# A minibinder against a Rickettsiales NUDIX domain protein

The binder covers a patch of strands and adjoining loops on a NUDIX domain-containing protein from Rickettsiales, a surface that mixes aromatic, aliphatic and polar side chains.

Target sequence: MPIHVVPHLILMHGDNIFLSRRAATQKFSPGYWHCVSGTIEDGETPREAITRETKEEIGITLSNPPKLVVTVSVREQDFVNEAQVFDGLSLFFLGTLEEGQIPFNNEPTKQDLIGWFFIRNLPSPIVPSVKFGVTCFVQGQNYGEFQNLR

The starting minibinder, 91 residues long: KKFTPEENKKIAQFFKKNRKKGKLDLDEEELKEMREEFKEFLKDRNKEEKLAFFEQAFGVYNFLFGNDNFDKQLEDFMKFMEPFIEEILKQ

Backbone model:
Amino acid sequence: MPIHVVPHLILMHGDNIFLSRRAATQKFSPGYWHCVSGTIEDGETPREAITRETKEEIGITLSNPPKLVVTVSVREQDFVNEAQVFDGLSLFFLGTLEEGQIPFNNEPTKQDLIGWFFIRNLPSPIVPSVKFGVTCFVQGQNYGEFQNLR
Amino acid sequence: KKFTPEENKKIAQFFKKNRKKGKLDLDEEELKEMREEFKEFLKDRNKEEKLAFFEQAFGVYNFLFGNDNFDKQLEDFMKFMEPFIEEILKQ
């Protein structure tokens, strides 16, 4: 029984979290804010995958290995495209910027806006499972379960 | 075409230099200097790349100036850039 695993990056600078807005052309949650995230490729650990995705999506090379801080068991039916369902584990890794690093939108065909948000005032709309995972992090919870199947 | 790390650093240095009370507030001469500098960055880029520049420039601005109201910050940035956007996109 295969379990889909997606690493996410909680990238912090002070009290702000970095998010990106999914481009209108994306199948899952177009126009929704979410974390840097992506598919684990053959031969990668989840930590290696999120490190690679961070460079690919926002041009940042993380000097320190990001730390897994939240695991969420997810069964999520997309609000925008109801045929799209994610059933798996979202792994949220905590990363921090080094002095002098400035993120930029390195994949404008997949995301149309990036930004920093006060972590206790996340933007709307945001992918609900991502909001849930970030909320777990803020509350010091290292595991959660999210389900919105209709 | 992406901006290089050195180009992003110059953009960041520009916004840092002109930051006042946590906001970007330029007089007319500073605006003229900014426009000339950005024209050089954009001179060989097509319309889509020029539009992408404004998104990247906002990203740098958002990072440097902090964010307690993202929508307002974006609105203020776009109004600030409007004369330059109109000049560049009159092609």

All structures and outcomes here come from prediction, and real binding may differ. Each trial mutates the baseline, meaning the best binder so far.

## Helix 3 and its neighbours

My guess from the prediction is that Glu55→Phe with Phe63→Ile weakens binding. In the baseline, Glu55 only grazes target Asn105 and Asp112, while Phe63 nestles among target His13, Leu97, Ile102 and Trp116. The mutant cannot be placed reliably. Isoleucine may fill that hollow less well than a ring, but either mutation could be responsible.

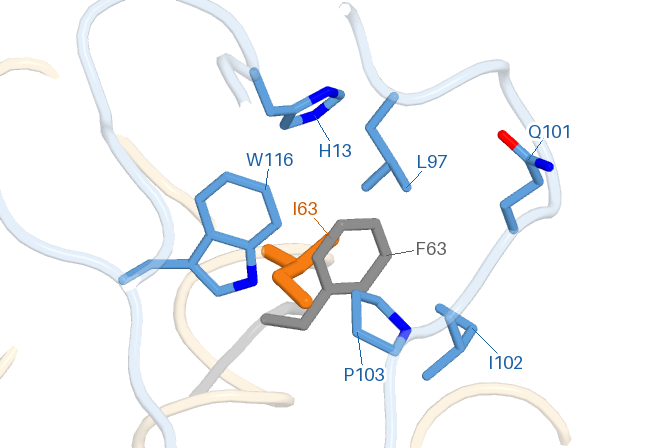
Phe63→Ile near target His13, Leu97, Ile102 and Trp116, with the old side chain gray, the new one orange and target residues blue. The close-ups each come from a single predicted structure, whose polar contacts are dashed; only those that persist from model to model count as bonds in the text.

Checked in silico, Val60→Leu looks like a downgrade. Val60 rests against target Ile102, and with leucine the pose becomes uncertain. Both are hydrophobic, so I suspect the longer side chain fits poorly.

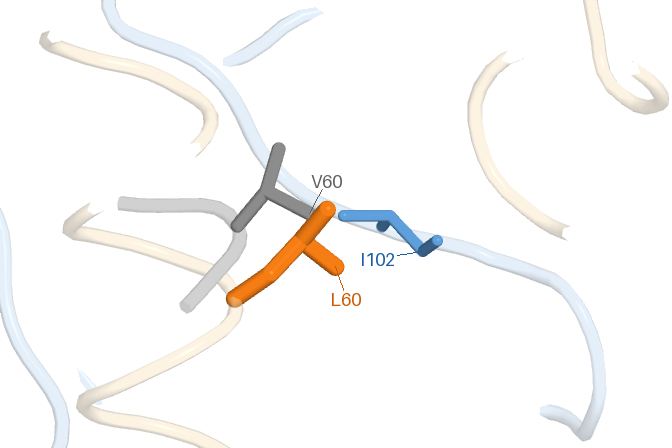
Val60→Leu beside target Ile102.

Predicted binding drops with Ala12→Arg and Glu55→Gln. Ala12, on helix 1, brushes target Ile102, and Glu55 lies at the rim by target Asn105 and Asp112. No dependable pose emerges. A long, charged arginine may be awkward beside isoleucine, though I cannot separate the two mutations.

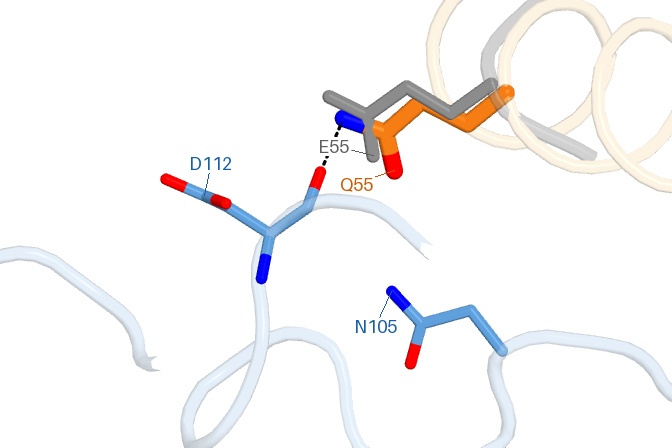
Glu55→Gln near target Asn105 and Asp112.

I expect Asn8→Ala with Asn62→Gln to weaken binding. Asn8 just reaches target Phe104, whereas Asn62 lies against target Gly115 and Trp116 and hydrogen-bonds to the Trp116 backbone. The mutant's placement is unresolved. Glutamine's extra carbon could misalign that bond, but the alanine may also contribute.

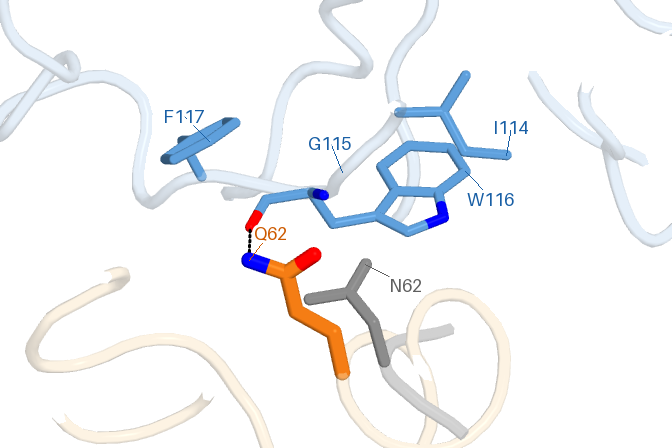
Asn62→Gln alongside target Ile114, Gly115, Trp116 and Phe117.

Asn62→Trp also comes out of the calculation as a downgrade. A bulky indole replaces the small amide bonded to the backbone of target Trp116, and no convincing complex forms. This spot probably needs a compact polar group.

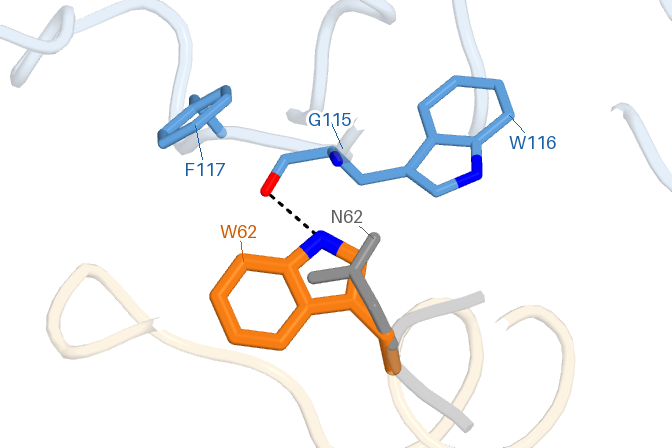
Asn62→Trp next to target Gly115, Trp116 and Phe117.

Predicted binding stays about level with Ala12→Ile, and the baseline is retained. A larger hydrophobe could in principle extend alanine's light touch on target Ile102, but the pose is too uncertain to show whether it does.

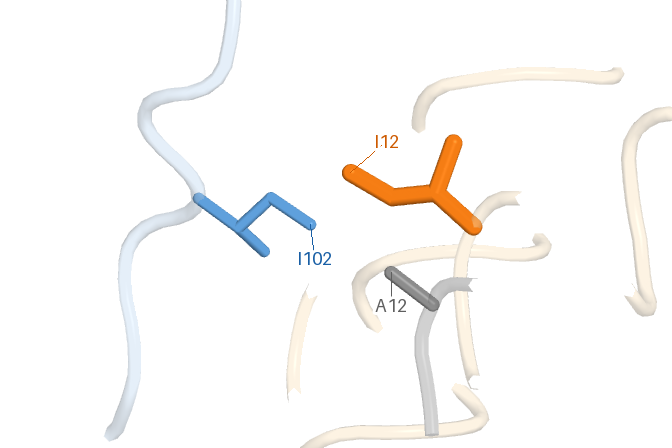
Ala12→Ile beside target Ile102.

## Helix 4 and the approach to the target strand

My reading of the model is that Phe70→His weakens binding. Phe70, on helix 4, sits against target Trp33, Leu113 and Phe117, and the histidine variant finds no secure position. A smaller, more polar ring presumably suits these greasy neighbours less well.

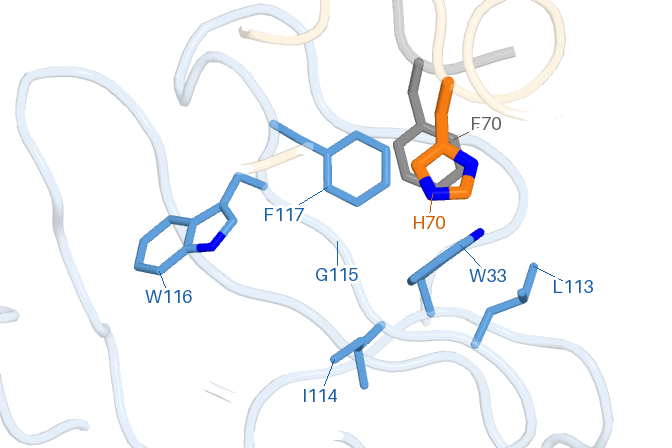
Phe70→His among target Trp33, Leu113 and Phe117.

In silico, Phe84→Leu looks like a wash, so it is not adopted. Neither side chain keeps a lasting contact with the target, which fits the neutral result.

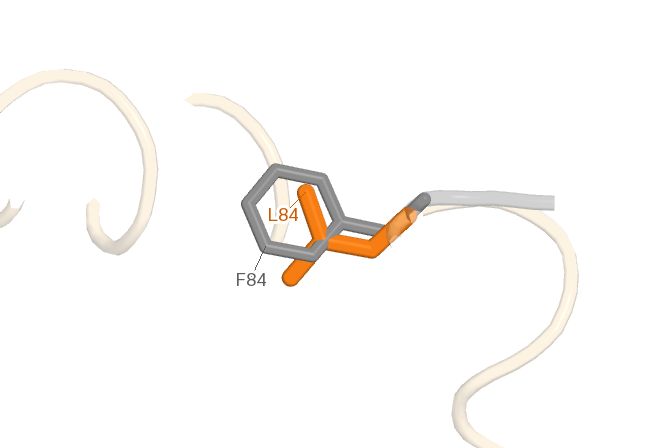
Phe84→Leu, with the old binder laid onto the new pose and no target residue close enough to draw.

With Phe58→Met, computed binding falls. Phe58, on helix 3, has no persistent target contact, yet methionine leaves the docking in doubt. The contacts do not explain this; perhaps the ring supports the binder's own fold.

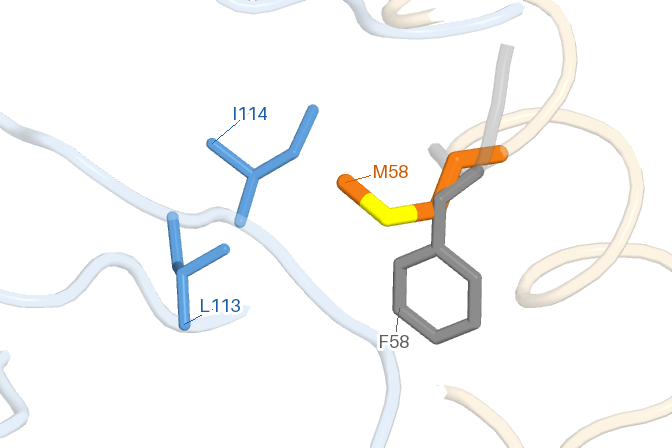
Phe58→Met near target Leu113 and Ile114.

I expect Gly59→Ser with Asp68→Gly to strengthen binding, and the pair becomes the baseline. Neither original residue engages the target steadily. Now Ser59 meets target Ile114, and Gly68, in the loop before helix 4, makes a backbone-to-backbone hydrogen bond with target Phe118.

Elsewhere, binder Lys2 gains a hydrogen bond to the backbone of target Asn106, and target Gly115 is now contacted by binder Phe70 instead of Asn62. Binder Asn67 loses its bond to the backbone of target Trp116. Glycine may let the loop bend toward the strand while serine fills a small gap, but neither mutation is tested alone.

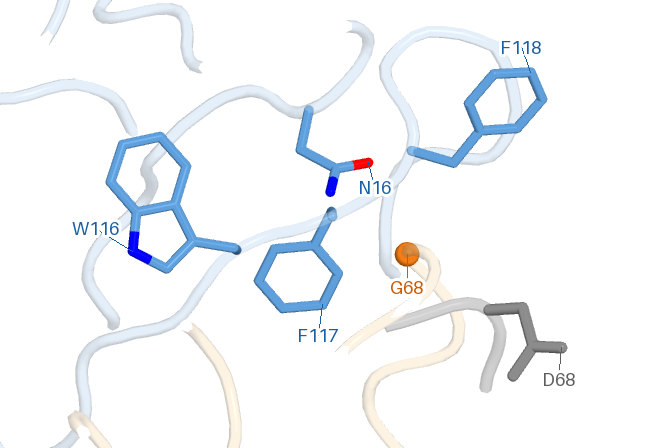
Asp68→Gly near target Asn16, Trp116, Phe117 and Phe118.

## Around target Trp116 and Phe104

Phe63→Leu is modelled as a major downgrade. The ring's contacts with target His13, Leu97, Ile102 and Trp116 give way to an unsettled pose. Since leucine is also hydrophobic, I infer that the size and flat shape of phenylalanine matter.

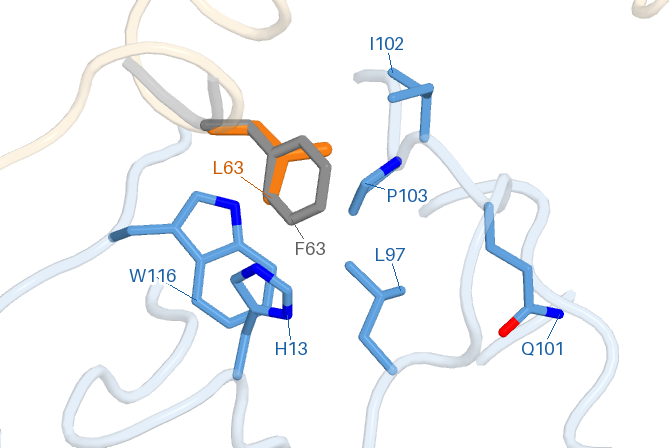
Phe63→Leu among target His13, Leu97, Ile102 and Trp116.

Predicted binding drops steeply with Lys16→Arg and Asn62→Arg. In the baseline, Lys16 leans on target Ile102 and Asn62 still bonds to the backbone of target Trp116. The mutant has no trustworthy pose. Given the tryptophan result, I suspect excess bulk at binder position 62, without ruling out Arg16.

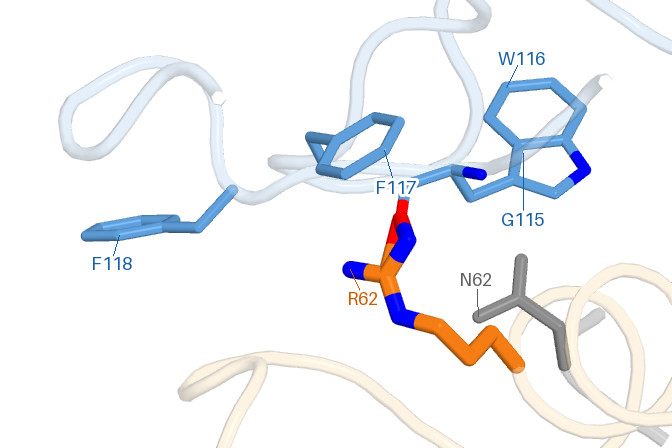
Asn62→Arg alongside target Gly115, Trp116, Phe117 and Phe118.

My guess from the model is that Lys2→His with Asn62→Tyr greatly weakens binding. Lys2 lies against target Asn106 and bonds to its backbone, while Asn62 holds the backbone of target Trp116. Histidine has less reach than lysine, and tyrosine is much larger than asparagine, so either could explain why the mutant fails to dock convincingly.

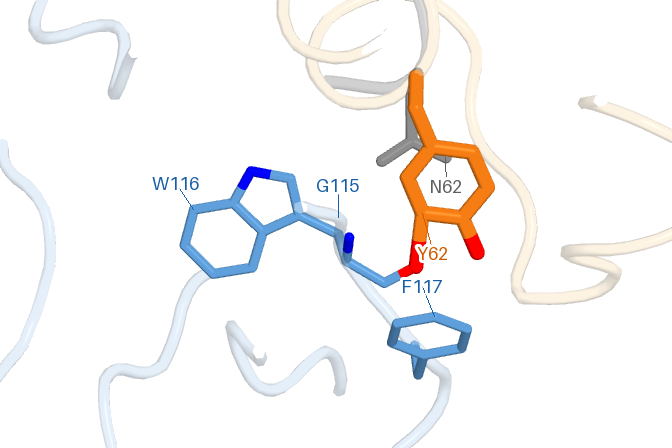
Asn62→Tyr next to target Gly115, Trp116 and Phe117.

Checked computationally, Asn8→Leu looks like a step down. Leucine contacts target Phe104 just as asparagine does in this baseline. However, binder Gly68 loses its bond to target Phe118, and binder Lys2 trades its backbone bond with target Asn106 for another hydrogen bond to that residue. Binder Asn62 regains target Gly115. I read this as a small rearrangement that costs more than the added hydrophobicity brings.

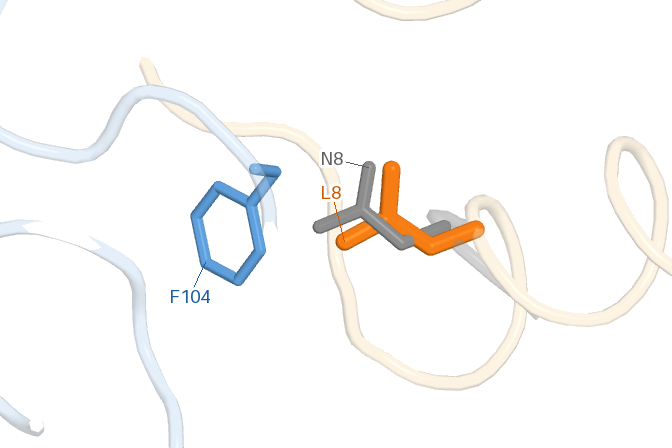
Asn8→Leu beside target Phe104.

Binding is predicted to decline with Phe63→Pro. Of the ring's partners, proline keeps only target Trp116, and the binder shifts. Binder Pro5 picks up target Asn106 and Pro108, and binder Asn8 bonds to the backbone of target Asn105. Meanwhile binder Lys2 releases target Asn106, and binder Gln56 leaves target Phe104. The new contacts apparently cannot make up for the missing ring, and proline may also distort helix 3.

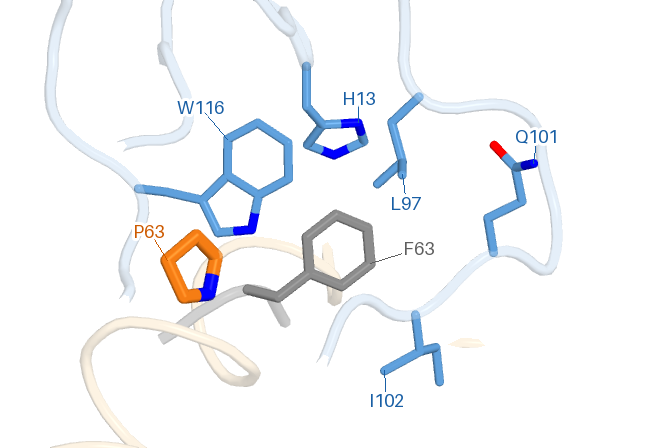
Phe63→Pro near target His13, Leu97, Ile102 and Trp116.

## The margins of the interface

I expect Phe58→Glu to weaken binding severely. In this baseline Phe58 only skims target Ile114, yet with glutamate the complex is poorly defined. As with methionine, I suspect the binder loses internal packing, here with the added cost of a charge.

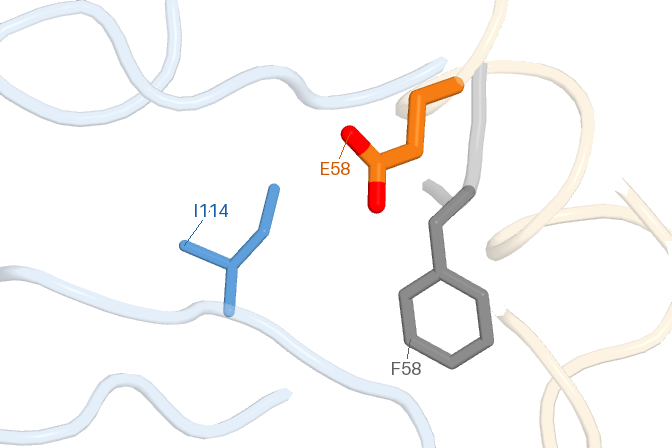
Phe58→Glu beside target Ile114.

Phe84→Leu, tried on the present baseline, looks like an upgrade in silico and is kept. Again neither residue holds a target contact, so the contacts offer no explanation. An indirect effect through helix 4 is possible, though the earlier neutral result makes me cautious.

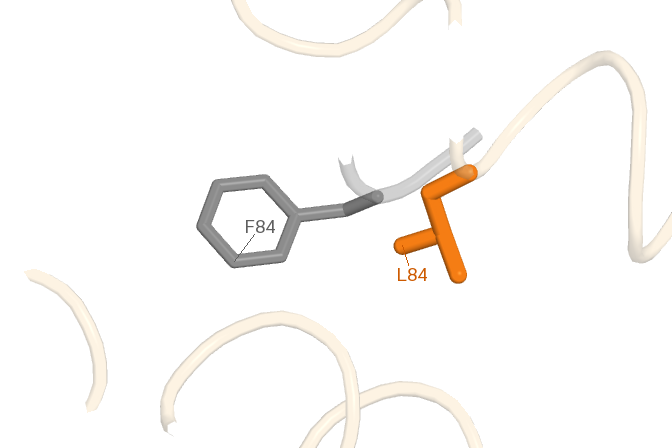
Phe84→Leu, with no target residue near enough to draw.

Predicted binding rises with Glu55→Lys, which is also carried forward. Glutamate in this baseline hydrogen-bonds to target Asn105, whereas lysine lies against target Leu113. Binder Lys2 adds a contact with target Pro108, binder Ala12 with target Phe104, and binder Gln56 with target Asn105. Lysine's aliphatic stem plausibly suits leucine, and a positive charge may be more comfortable near target Asp112, although no salt bridge is seen.

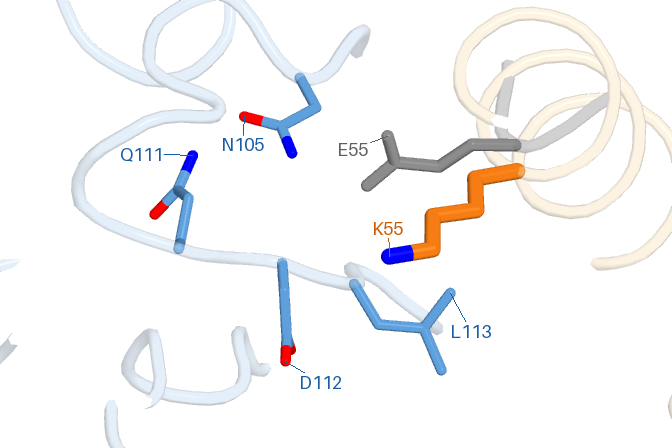
Glu55→Lys near target Asn105, Gln111, Asp112 and Leu113.

## The resulting interface

The best design overall combines Glu55→Lys, Gly59→Ser, Asp68→Gly and Phe84→Leu. It is predicted to bind far better than the start, with a confidently modelled interface.

Final sequence: KKFTPEENKKIAQFFKKNRKKGKLDLDEEELKEMREEFKEFLKDRNKEEKLAFFKQAFSVYNFLFGNGNFDKQLEDFMKFMEPLIEEILKQ

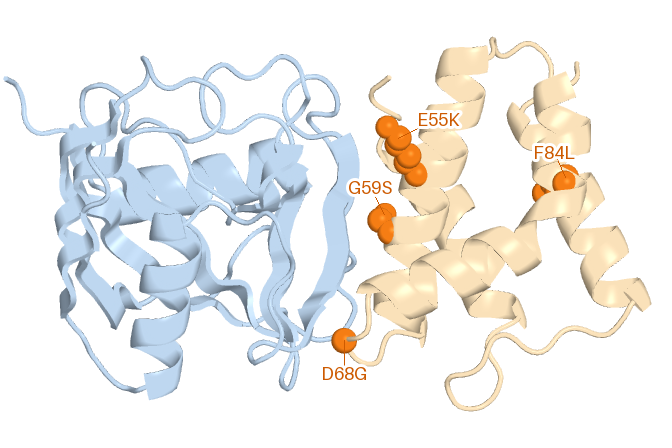
The whole final complex, with the target pale blue, the binder pale orange and side chains that differ from the start as orange spheres.

## What this target wants

The predictions favor two aromatic anchors on the binder: Phe63 against target His13, Leu97, Ile102, Pro103 and Trp116, and Phe70 against target Trp33, Gly115 and Phe117. Between them, they favor hydrogen bonds to the target's backbone, from a compact Asn62 to target Trp116 and from the main chain of Gly68 to target Phe118. Gly68 is supported as a pair with the small Ser59, which meets target Ile114.

Along the target's loop, binder Asn8, Ala12, Gln56 and Val60 gather around target Phe104, and Gln56 also bonds to the backbone of target Asn105. Long lysines serve the edges: binder Lys2 at target Asn106 and Pro108, Lys16 at target Ile102, and Lys55 at target Leu113. Binder Leu84 is favored in this setting for reasons that remain unclear.

The models argue against nonaromatic replacements for binder Phe63, histidine at 70, anything longer or bulkier than asparagine at 62, and leucine at 8 or 60. They also favor keeping binder Phe58, even though it makes little contact with the target.